# Fitting a helical minibinder to SPRY domain-containing protein 7

The site on this Rhabditida target, SPRY domain-containing protein 7, poses a mixed chemical problem. Its strands expose aliphatic side chains, while adjoining loops present charges, hydroxyls and bare backbone. A binder must cover the greasy patches without leaving buried polar groups unpaired.

Target sequence: MCSAARFLLFFTILMSPPFLGKDVVILKEGERICGTGAALGTLPIAQNKAYFQVNVQQSGVWGIGLGNAHASLDTVPLSRDFWGIRDNGDMVANGAIVGKLNKIIAEGDAIGVCYDHVELKFQVNGEWAEPSITGIKGPVYPIVYVDDSAILDVKFRRFTSDLPTGYGEILAEQTLL

Starting binder, 63 residues: MTKEEKLIDAIRRFENELKIIKEDVKDIIGKKGKLSDELIGKIKRLVDRPLKRIREMIEEVKQ

Here is the predicted structure of the unmutated complex.
């Protein structure tokens, strides 16, 4: 029976050592990122509509979104190989700022990251924000980054908000071998 | 924000970060009995980096 092995794989999906910047500190049993750098998920998003949540425990320099396998893990803020939002509301698409989120994100806020392979959308405390990011191609992975005393809690299960209709939590590997 | 306000904010965020880390470390020790050498080294760098930045900001205020 692979229950323990499956749990360990899921628990480390974002926070495993080969996918962490060298100055990244992971706490709270794998949910909390501190220090300086990025954490990249270990599996690309393959499901049709994927959701994960990031709680902003403390403000600072941060980014939340999707990255490809080439995203920098040690040098932040991310720009190339990153699609997401930054702490100042800037929306980044692979090296370019393409917009500004229409909601201000503060300490204590929960950010829903919603990807359906057509657009990357965000929720702030369960409310849809605009605009979305389009044109993402190829395999992408959950990614977050921190600097300047920012602290993020990344949740792949047990969310503090209901999931948007049609979206599901990111699935652990279906084939362990 | 002024240089002084940025310094005060950096100190506040560092203080808060230390409070959060303290609770997480206490939980780890309660569950596992000790900290790994790897985690100890990472915590040291996590503390050293904001301190270095705060010292730099103090020098900027002096100018």
């Amino acid at each position: 029976m692979c229950s323990a092995a499956r749990f360990l794989l899921f628990f480390t999906i974002l926070m495993s050592p080969p996918f962490l910047g060298k100055d990244v500190v992971i706490l709270k049993e794998g949910e909390r990122i501190c220090g300086t750098g990025a954490a990249l998920g270990t599996l690309p998003i393959a499901q049709n509509k994927a959701y994960f949540q990031v709680n902003v425990q403390q403000s600072g320099v941060w980014g939340i979104g999707l990255g490809n396998a080439h995203a920098s893990l040690d040098t932040v803020p991310l720009s190339r190989d990153f699609w997401g939002i930054r702490d100042n509301g800037d929306m980044v698409a692979n090296g370019a700022i393409v917009g500004k989120l229409n909601k201000i994100i503060a300490e204590g806020d929960a950010i829903g990251v919603c990807y359906d392979h057509v657009e990357l959308k965000f929720q702030v405390n369960g409310e849809w924000a605009e605009p979305s990011i389009t044109g993402i191609k190829g395999p992408v992975y959950p990614i977050v980054y921190v600097d300047d005393s920012a602290i993020l809690d990344v949740k792949f299960r047990r969310f503090t908000s209901d999931l948007p209709t049609g979206y599901g939590e990111i699935l652990a590997e279906q084939t362990l071998l | 924000m002024t240089k002084e306000e940025k310094l005060i904010d950096a100190i506040r965020r560092f203080e808060n970060e230390l409070k959060i880390i303290k609770e997480d470390v206490k939980d780890i020790i309660g569950k596992k009995g000790k900290l790994s050498d790897e985690l100890i080294g990472k915590i040291k760098r996590l503390v050293d980096r904001p301190l270095k930045r705060i010292r730099e900001m103090i020098e900027e205020v002096k100018q």

All structures and binding outcomes here are computational estimates, and none has been measured. Each variant is built on and compared with the reference, the best design up to that point. Swaps always name binder residues, and the partners they touch belong to the target.

## Helix 1 and the polar edge

The first variant is Arg13Gly + Leu46Lys. Arg13 hydrogen-bonds to target Gln58 and Asp148 and pairs with the latter's charge, while Leu46, on helix 2, covers Val25, Cys34 and Gly35. The predicted effect is strongly negative, and no reliable binding mode emerges. Lost polar bonds or a charge on a nonpolar patch could each be responsible.

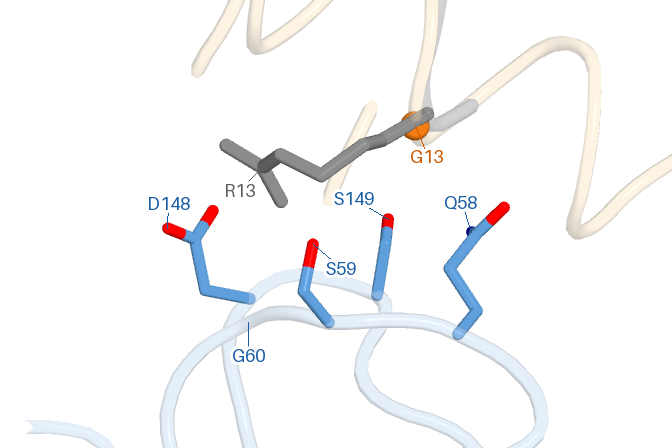
Arg13Gly overlaid on the reference pose near target Gln58 and Asp148, with the old side chain gray, the new residue orange and the target blue. These views use one predicted model apiece and draw its polar contacts as dashes; the text goes by what most predictions agree on, which may be fewer bonds.

Glu17Asp shortens a side chain that hydrogen-bonds to target Ser149 and rests against Ile151. This is expected to reduce affinity sharply, and the binder's placement becomes uncertain. Since the charge is unchanged, reach probably matters.

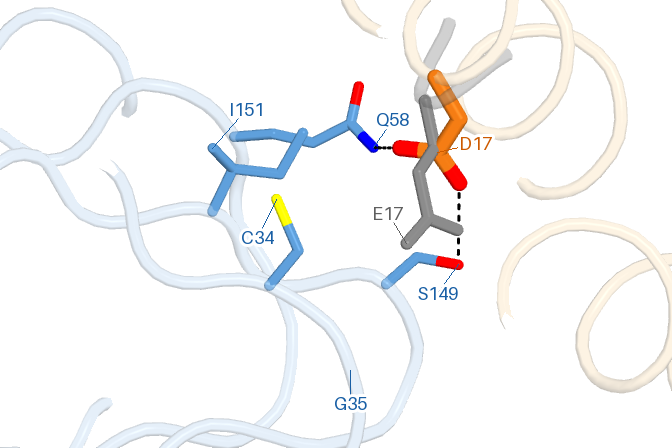
Glu17Asp beside target Ser149 and Ile151.

Arg13Gln + Asp24Trp + Arg49Tyr replaces residues that form salt bridges with target Asp148, Arg32 and Asp23, respectively. It is predicted to be very damaging, with no convincing complex. Losing complementary charges on both helices is a plausible cause.

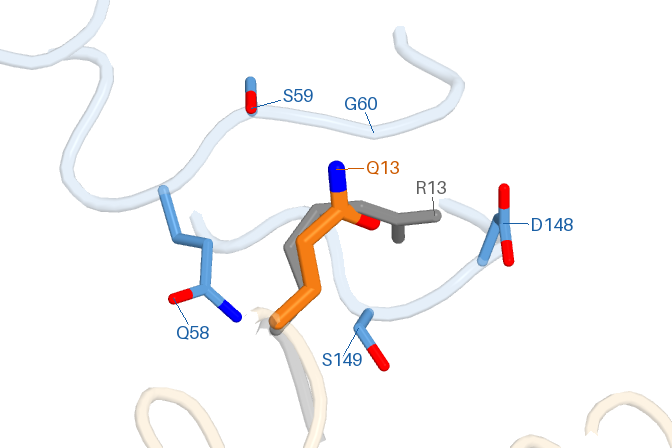
Arg13Gln overlaid on the reference pose near target Gln58 and Asp148.

In Arg13Ser + Lys42Val, the arginine facing target Gln58 and Asp148 changes along with a lysine that grazes Lys22, Val24 and Val25. The pair is predicted to impair binding. Two positive charges disappear, but the modelled arrangement is too uncertain to assign blame.

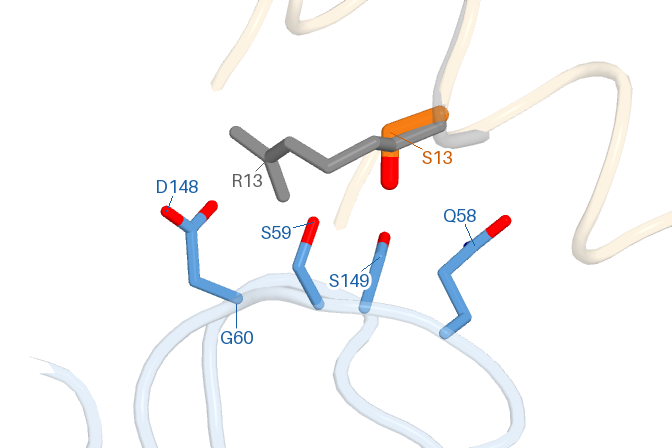
Arg13Ser overlaid on the reference pose near target Gln58 and Asp148.

## Helix 2 and the target's Gly21 to Val25 stretch

Ile40Ala + Lys42Arg changes that same lightly engaged lysine and an isoleucine with no lasting target contact. It is expected to enhance affinity greatly and becomes the reference. Arg42 hydrogen-bonds to the backbone of target Gly21, Lys22 and Val24, while Ala40 stays uninvolved. A guanidinium can serve several carbonyls at once, which may explain the gain, although neither swap is tested alone.

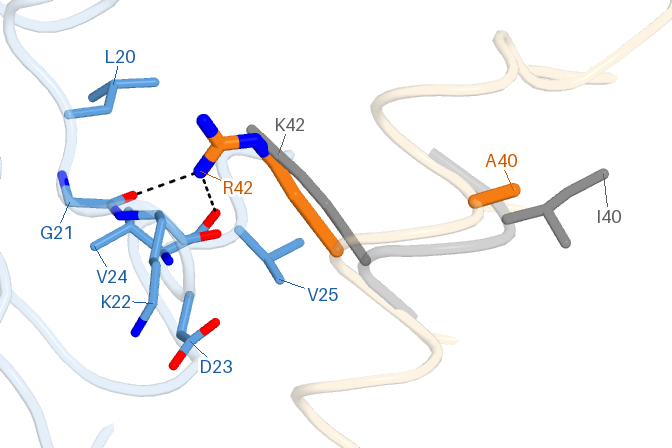
Lys42Arg and Ile40Ala, with target Gly21, Lys22 and Val24.

Asn16Ile + Leu39Lys + Arg49Ser alters an asparagine brushing target Gln58, a leucine skimming Val25 to Leu27, and an arginine bonded to Thr36. The predicted effect is severely negative, leaving no dependable pose. A lysine beside an aliphatic strand and the loss of the Thr36 bond are both suspects.

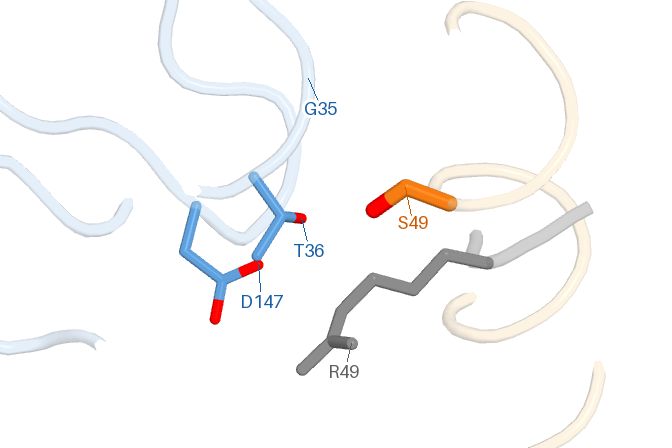
Arg49Ser overlaid on the reference pose near target Thr36 and Asp147.

## The central strands and their borders

Glu17Gln + Ile43Tyr neutralizes the partner of target Ser149 and enlarges a residue just reaching Val25. It is expected to reduce affinity. Tyr43 lies against Val25, but Gln17 touches Ser149 without a hydrogen bond. Binder Ile20 and Asp24 also lose their hold on target Arg32, suggesting that helix 1 shifts.

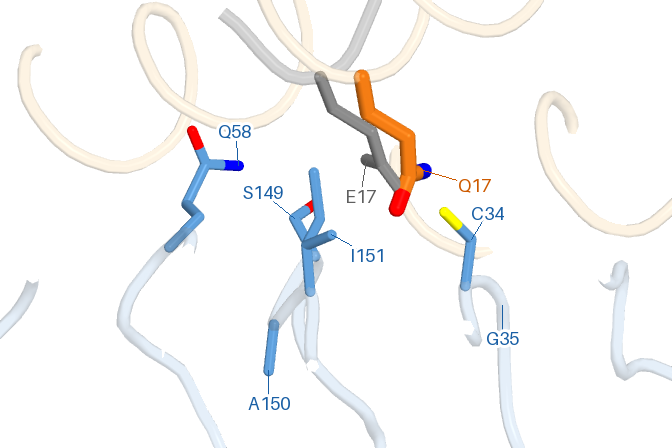
Glu17Gln beside target Ser149 and Ile151.

Arg13Glu + Glu38Ile + Arg49Glu reverses the charges facing target Asp148 and Thr36 and replaces a glutamate glancing off Pro17. This is predicted to impair binding severely, and the binder finds no clear seat. The new carboxylates may be repelled by target Asp23, Asp147 and Asp148.

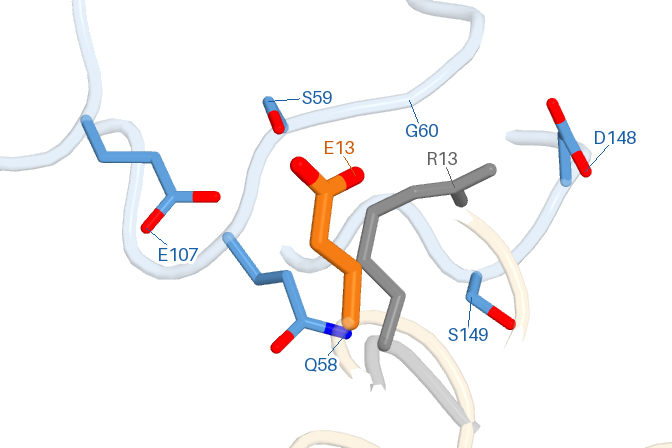
Arg13Glu overlaid on the reference pose near target Gln58, Glu107 and Asp148.

Ile20Glu puts an acid where isoleucine leans on target Arg32 and Ile151. It is predicted to be highly damaging, with no trustworthy pose. This reference may depend on that nonpolar contact to stay seated.

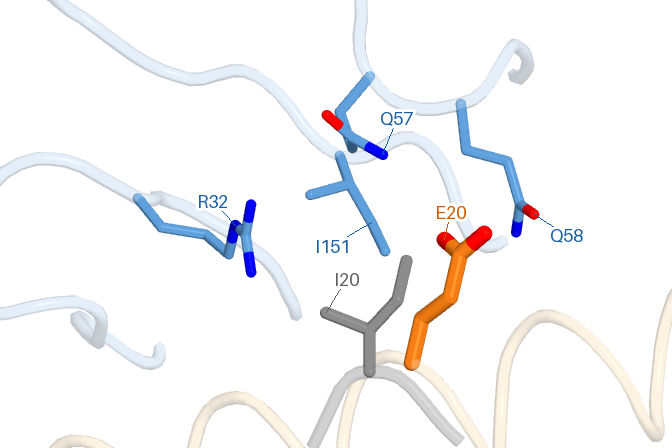
Ile20Glu overlaid on the reference pose near target Arg32 and Ile151.

Ile21Val trims a residue in marginal contact with target Leu27. The swap is predicted to be tolerated, and the reference stands. Valine settles against Leu27, apparently too small an adjustment to matter alone.

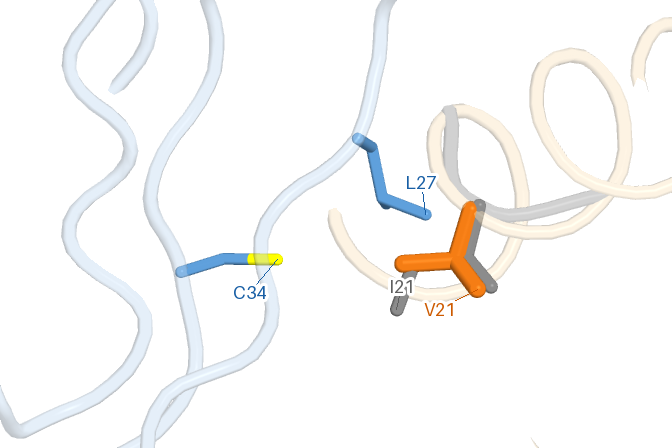
Ile21Val beside target Leu27 and Cys34.

Ile21Val + Lys26Leu + Glu38Asp repeats that trim, also changing a lysine with no steady partner and the glutamate near target Pro17. The combination is predicted to be advantageous, and all three swaps carry forward. Val21 again meets Leu27, while Leu26 and Asp38 make no persistent contact. Since Ile21Val alone is neutral, the contacts do not explain the gain.

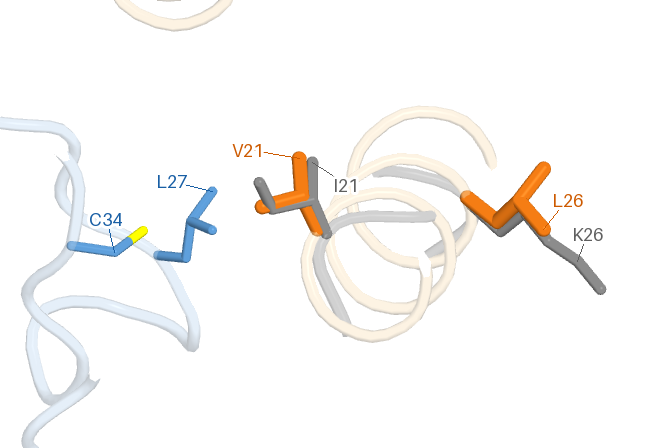
Ile21Val and Lys26Leu, with target Leu27 and Cys34.

## The flanking loops and the Val25 patch

Arg13Tyr + Ile43Val + Arg53His changes the partner of target Gln58 and Asp148, the isoleucine near Val25, and an arginine without a regular contact. Affinity is expected to fall steeply, and no pose is well defined. Tyrosine cannot reproduce the salt bridge, though the other swaps may contribute.

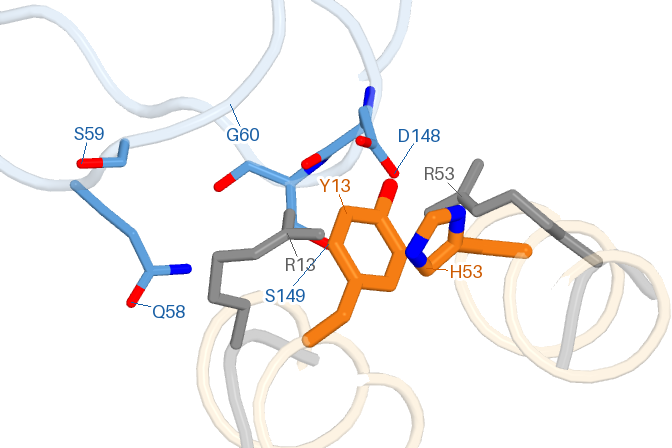
Arg13Tyr and Arg53His overlaid on the reference pose, with target Gln58 and Asp148.

Arg42Tyr + Arg45His replaces both arginines bonded to the backbone around target Lys22, one of which, Arg45, also pairs with Asp23. The predicted effect is strongly negative, without a credible complex. These rings probably lack the reach and donor groups to hold the loop.

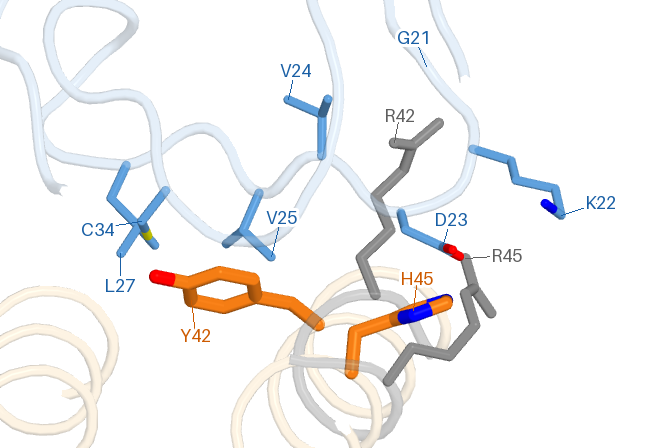
Arg42Tyr and Arg45His overlaid on the reference pose along target Gly21 to Val25.

Ile28Phe + Ile43Leu exchanges residues that only brush target Leu27 and Val25, respectively. Predicted binding is essentially unchanged, so neither swap is kept. Phe28 finds no stable partner and Leu43 remains marginal, so presumably little extra surface is buried.

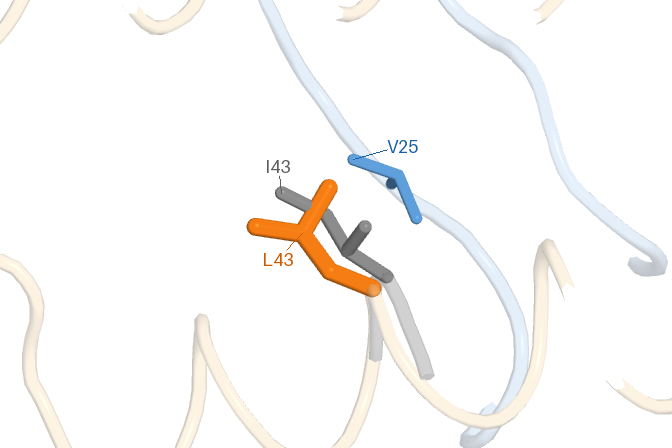
Ile43Leu beside target Val25.

Arg13His + Leu46Asn revisits the arginine at target Asp148 and the leucine over Val25, Cys34 and Gly35. It is predicted to impair binding greatly, leaving the orientation unresolved. Histidine is shorter and mostly neutral, and asparagine is a poor cover for nonpolar surface, so either could be costly.

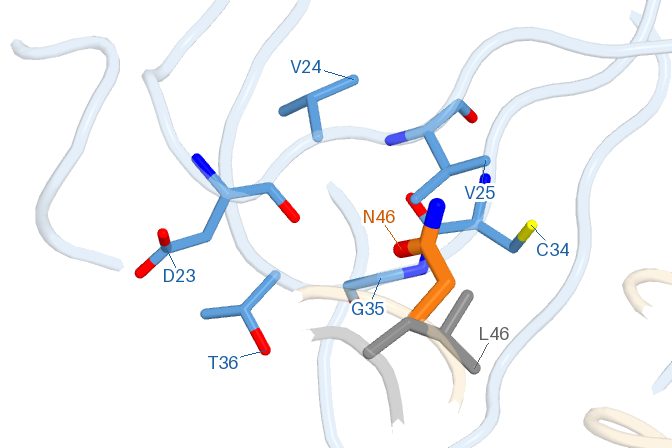
Leu46Asn overlaid on the reference pose near target Val25, Cys34 and Gly35.

## Around target Asp147 to Ile151

Pro50Arg replaces a helix 2 proline that scarcely reaches target Ser149. It is predicted to improve binding and becomes the reference. Arg50 forms a salt bridge with Asp147, lies against Asp148, and hydrogen-bonds to Thr36, Ser149 and the Gly35 backbone. Binder Leu39 and Ile43 also close onto target Leu27 and Val25. The long cation seems well suited to bridging these loops, and removing proline may also relax the helix.

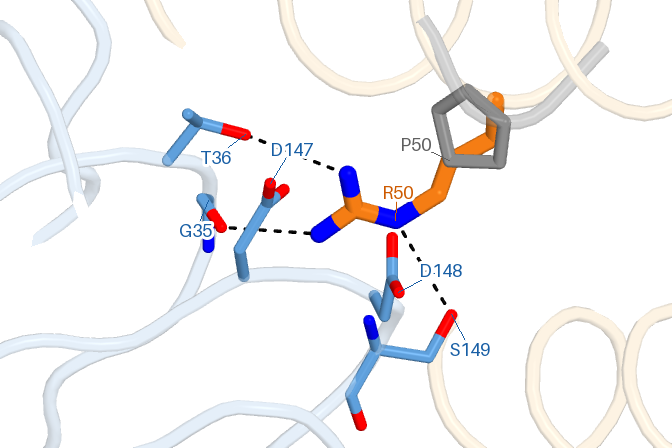
Pro50Arg among target Gly35, Thr36, Asp147 and Ser149.

Arg13Val + Phe14Ser changes the arginine hydrogen-bonded to target Gln58 and Asp148 and a phenylalanine grazing Ser149. It is expected to reduce affinity. Val13 keeps its backbone bond to Gln58 and touches Ser149, but the Asp148 bond goes, as does the bond from binder Arg50 to target Thr36. A thinner polar network is the likely cost.

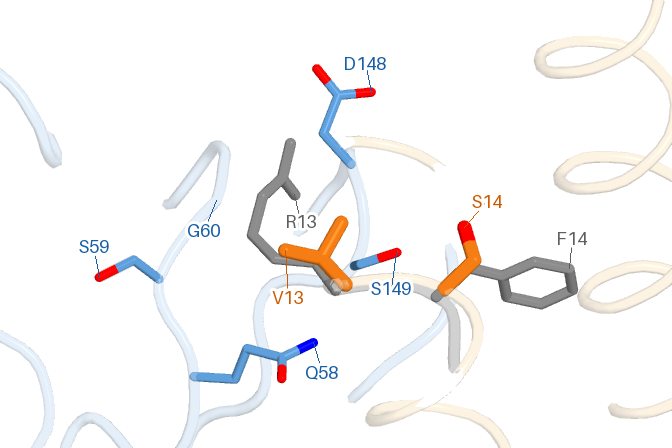
Arg13Val and Phe14Ser near target Gln58, Asp148 and Ser149.

Ile20Glu now recurs, again replacing the contact with target Arg32 and Ile151. Here it is predicted to be tolerated, though it is not adopted. Glu20 takes over the Arg32 salt bridge from binder Asp24, while binder Glu17 leaves target Ile151 for Cys34 and Gly35. The swaps acquired since the earlier attempt, perhaps Pro50Arg especially, may hold the complex together while it rearranges.

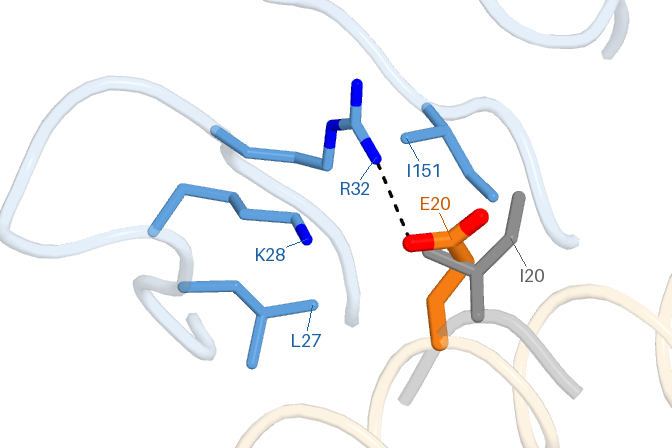
Ile20Glu beside target Arg32 and Ile151.

Phe14Asn + Arg45Pro + Pro50Arg's successor Arg50Tyr changes the phenylalanine near target Ser149 and the arginines paired with Asp23 and Asp147. The predicted effect is large and negative. Asn14 gains a backbone bond to Ser149, but Pro45 merely rests on Asp23 and Tyr50 has no steady partner. The lost salt bridges, and possibly a helix distorted by proline, seem to outweigh a new pairing of binder Arg53 with target Asp148.

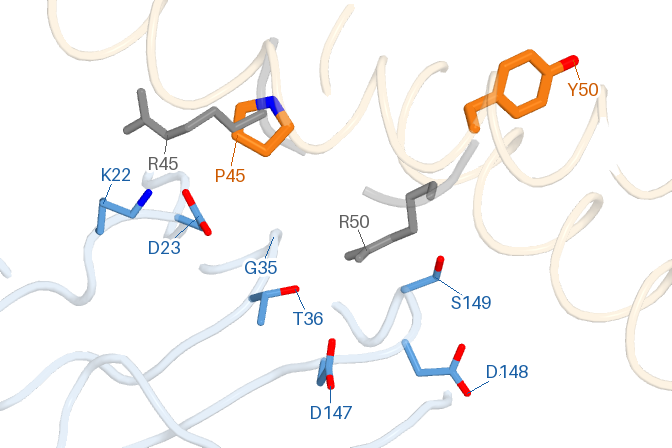
Arg50Tyr and Arg45Pro, with target Asp23, Thr36 and Asp147.

## The whole interface

The best design carries Ile21Val + Lys26Leu + Glu38Asp + Ile40Ala + Lys42Arg + Pro50Arg. Its interface is modelled with confidence, and it is predicted to bind far better than the start.

Final sequence: MTKEEKLIDAIRRFENELKIVKEDVLDIIGKKGKLSDDLAGRIKRLVDRRLKRIREMIEEVKQ

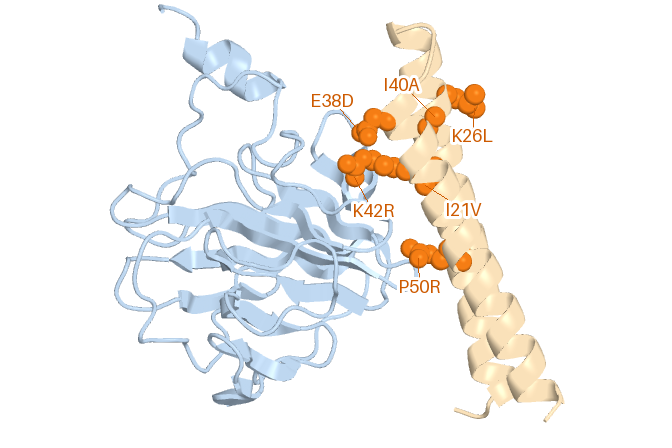
The final complex, with the target pale blue, the binder pale orange and side chains that differ from the start as orange spheres.

The predictions favor an aliphatic center bordered by long polar side chains. Binder Ile20, Val21, Leu39, Ile43 and Leu46 cover the target's Val25, Leu27, Cys34 and Ile151. On helix 2, arginines at 42, 45, 49 and 50 reach the target's backbone, hydroxyls and aspartates. On helix 1, the preference is for a full-length glutamate at 17 and arginine at 13, although the latter is never swapped alone. Binder Asp24 and Lys31 complement target Arg32 and Glu29.

The same predictions argue against shortening Glu17 and, from combined swaps, against a polar residue at 46, acids facing the target's aspartates, or rings and proline in place of the loop-binding arginines. Isoleucine remains the safer choice at 20, where glutamate is predicted to be tolerated only in a design with more support elsewhere.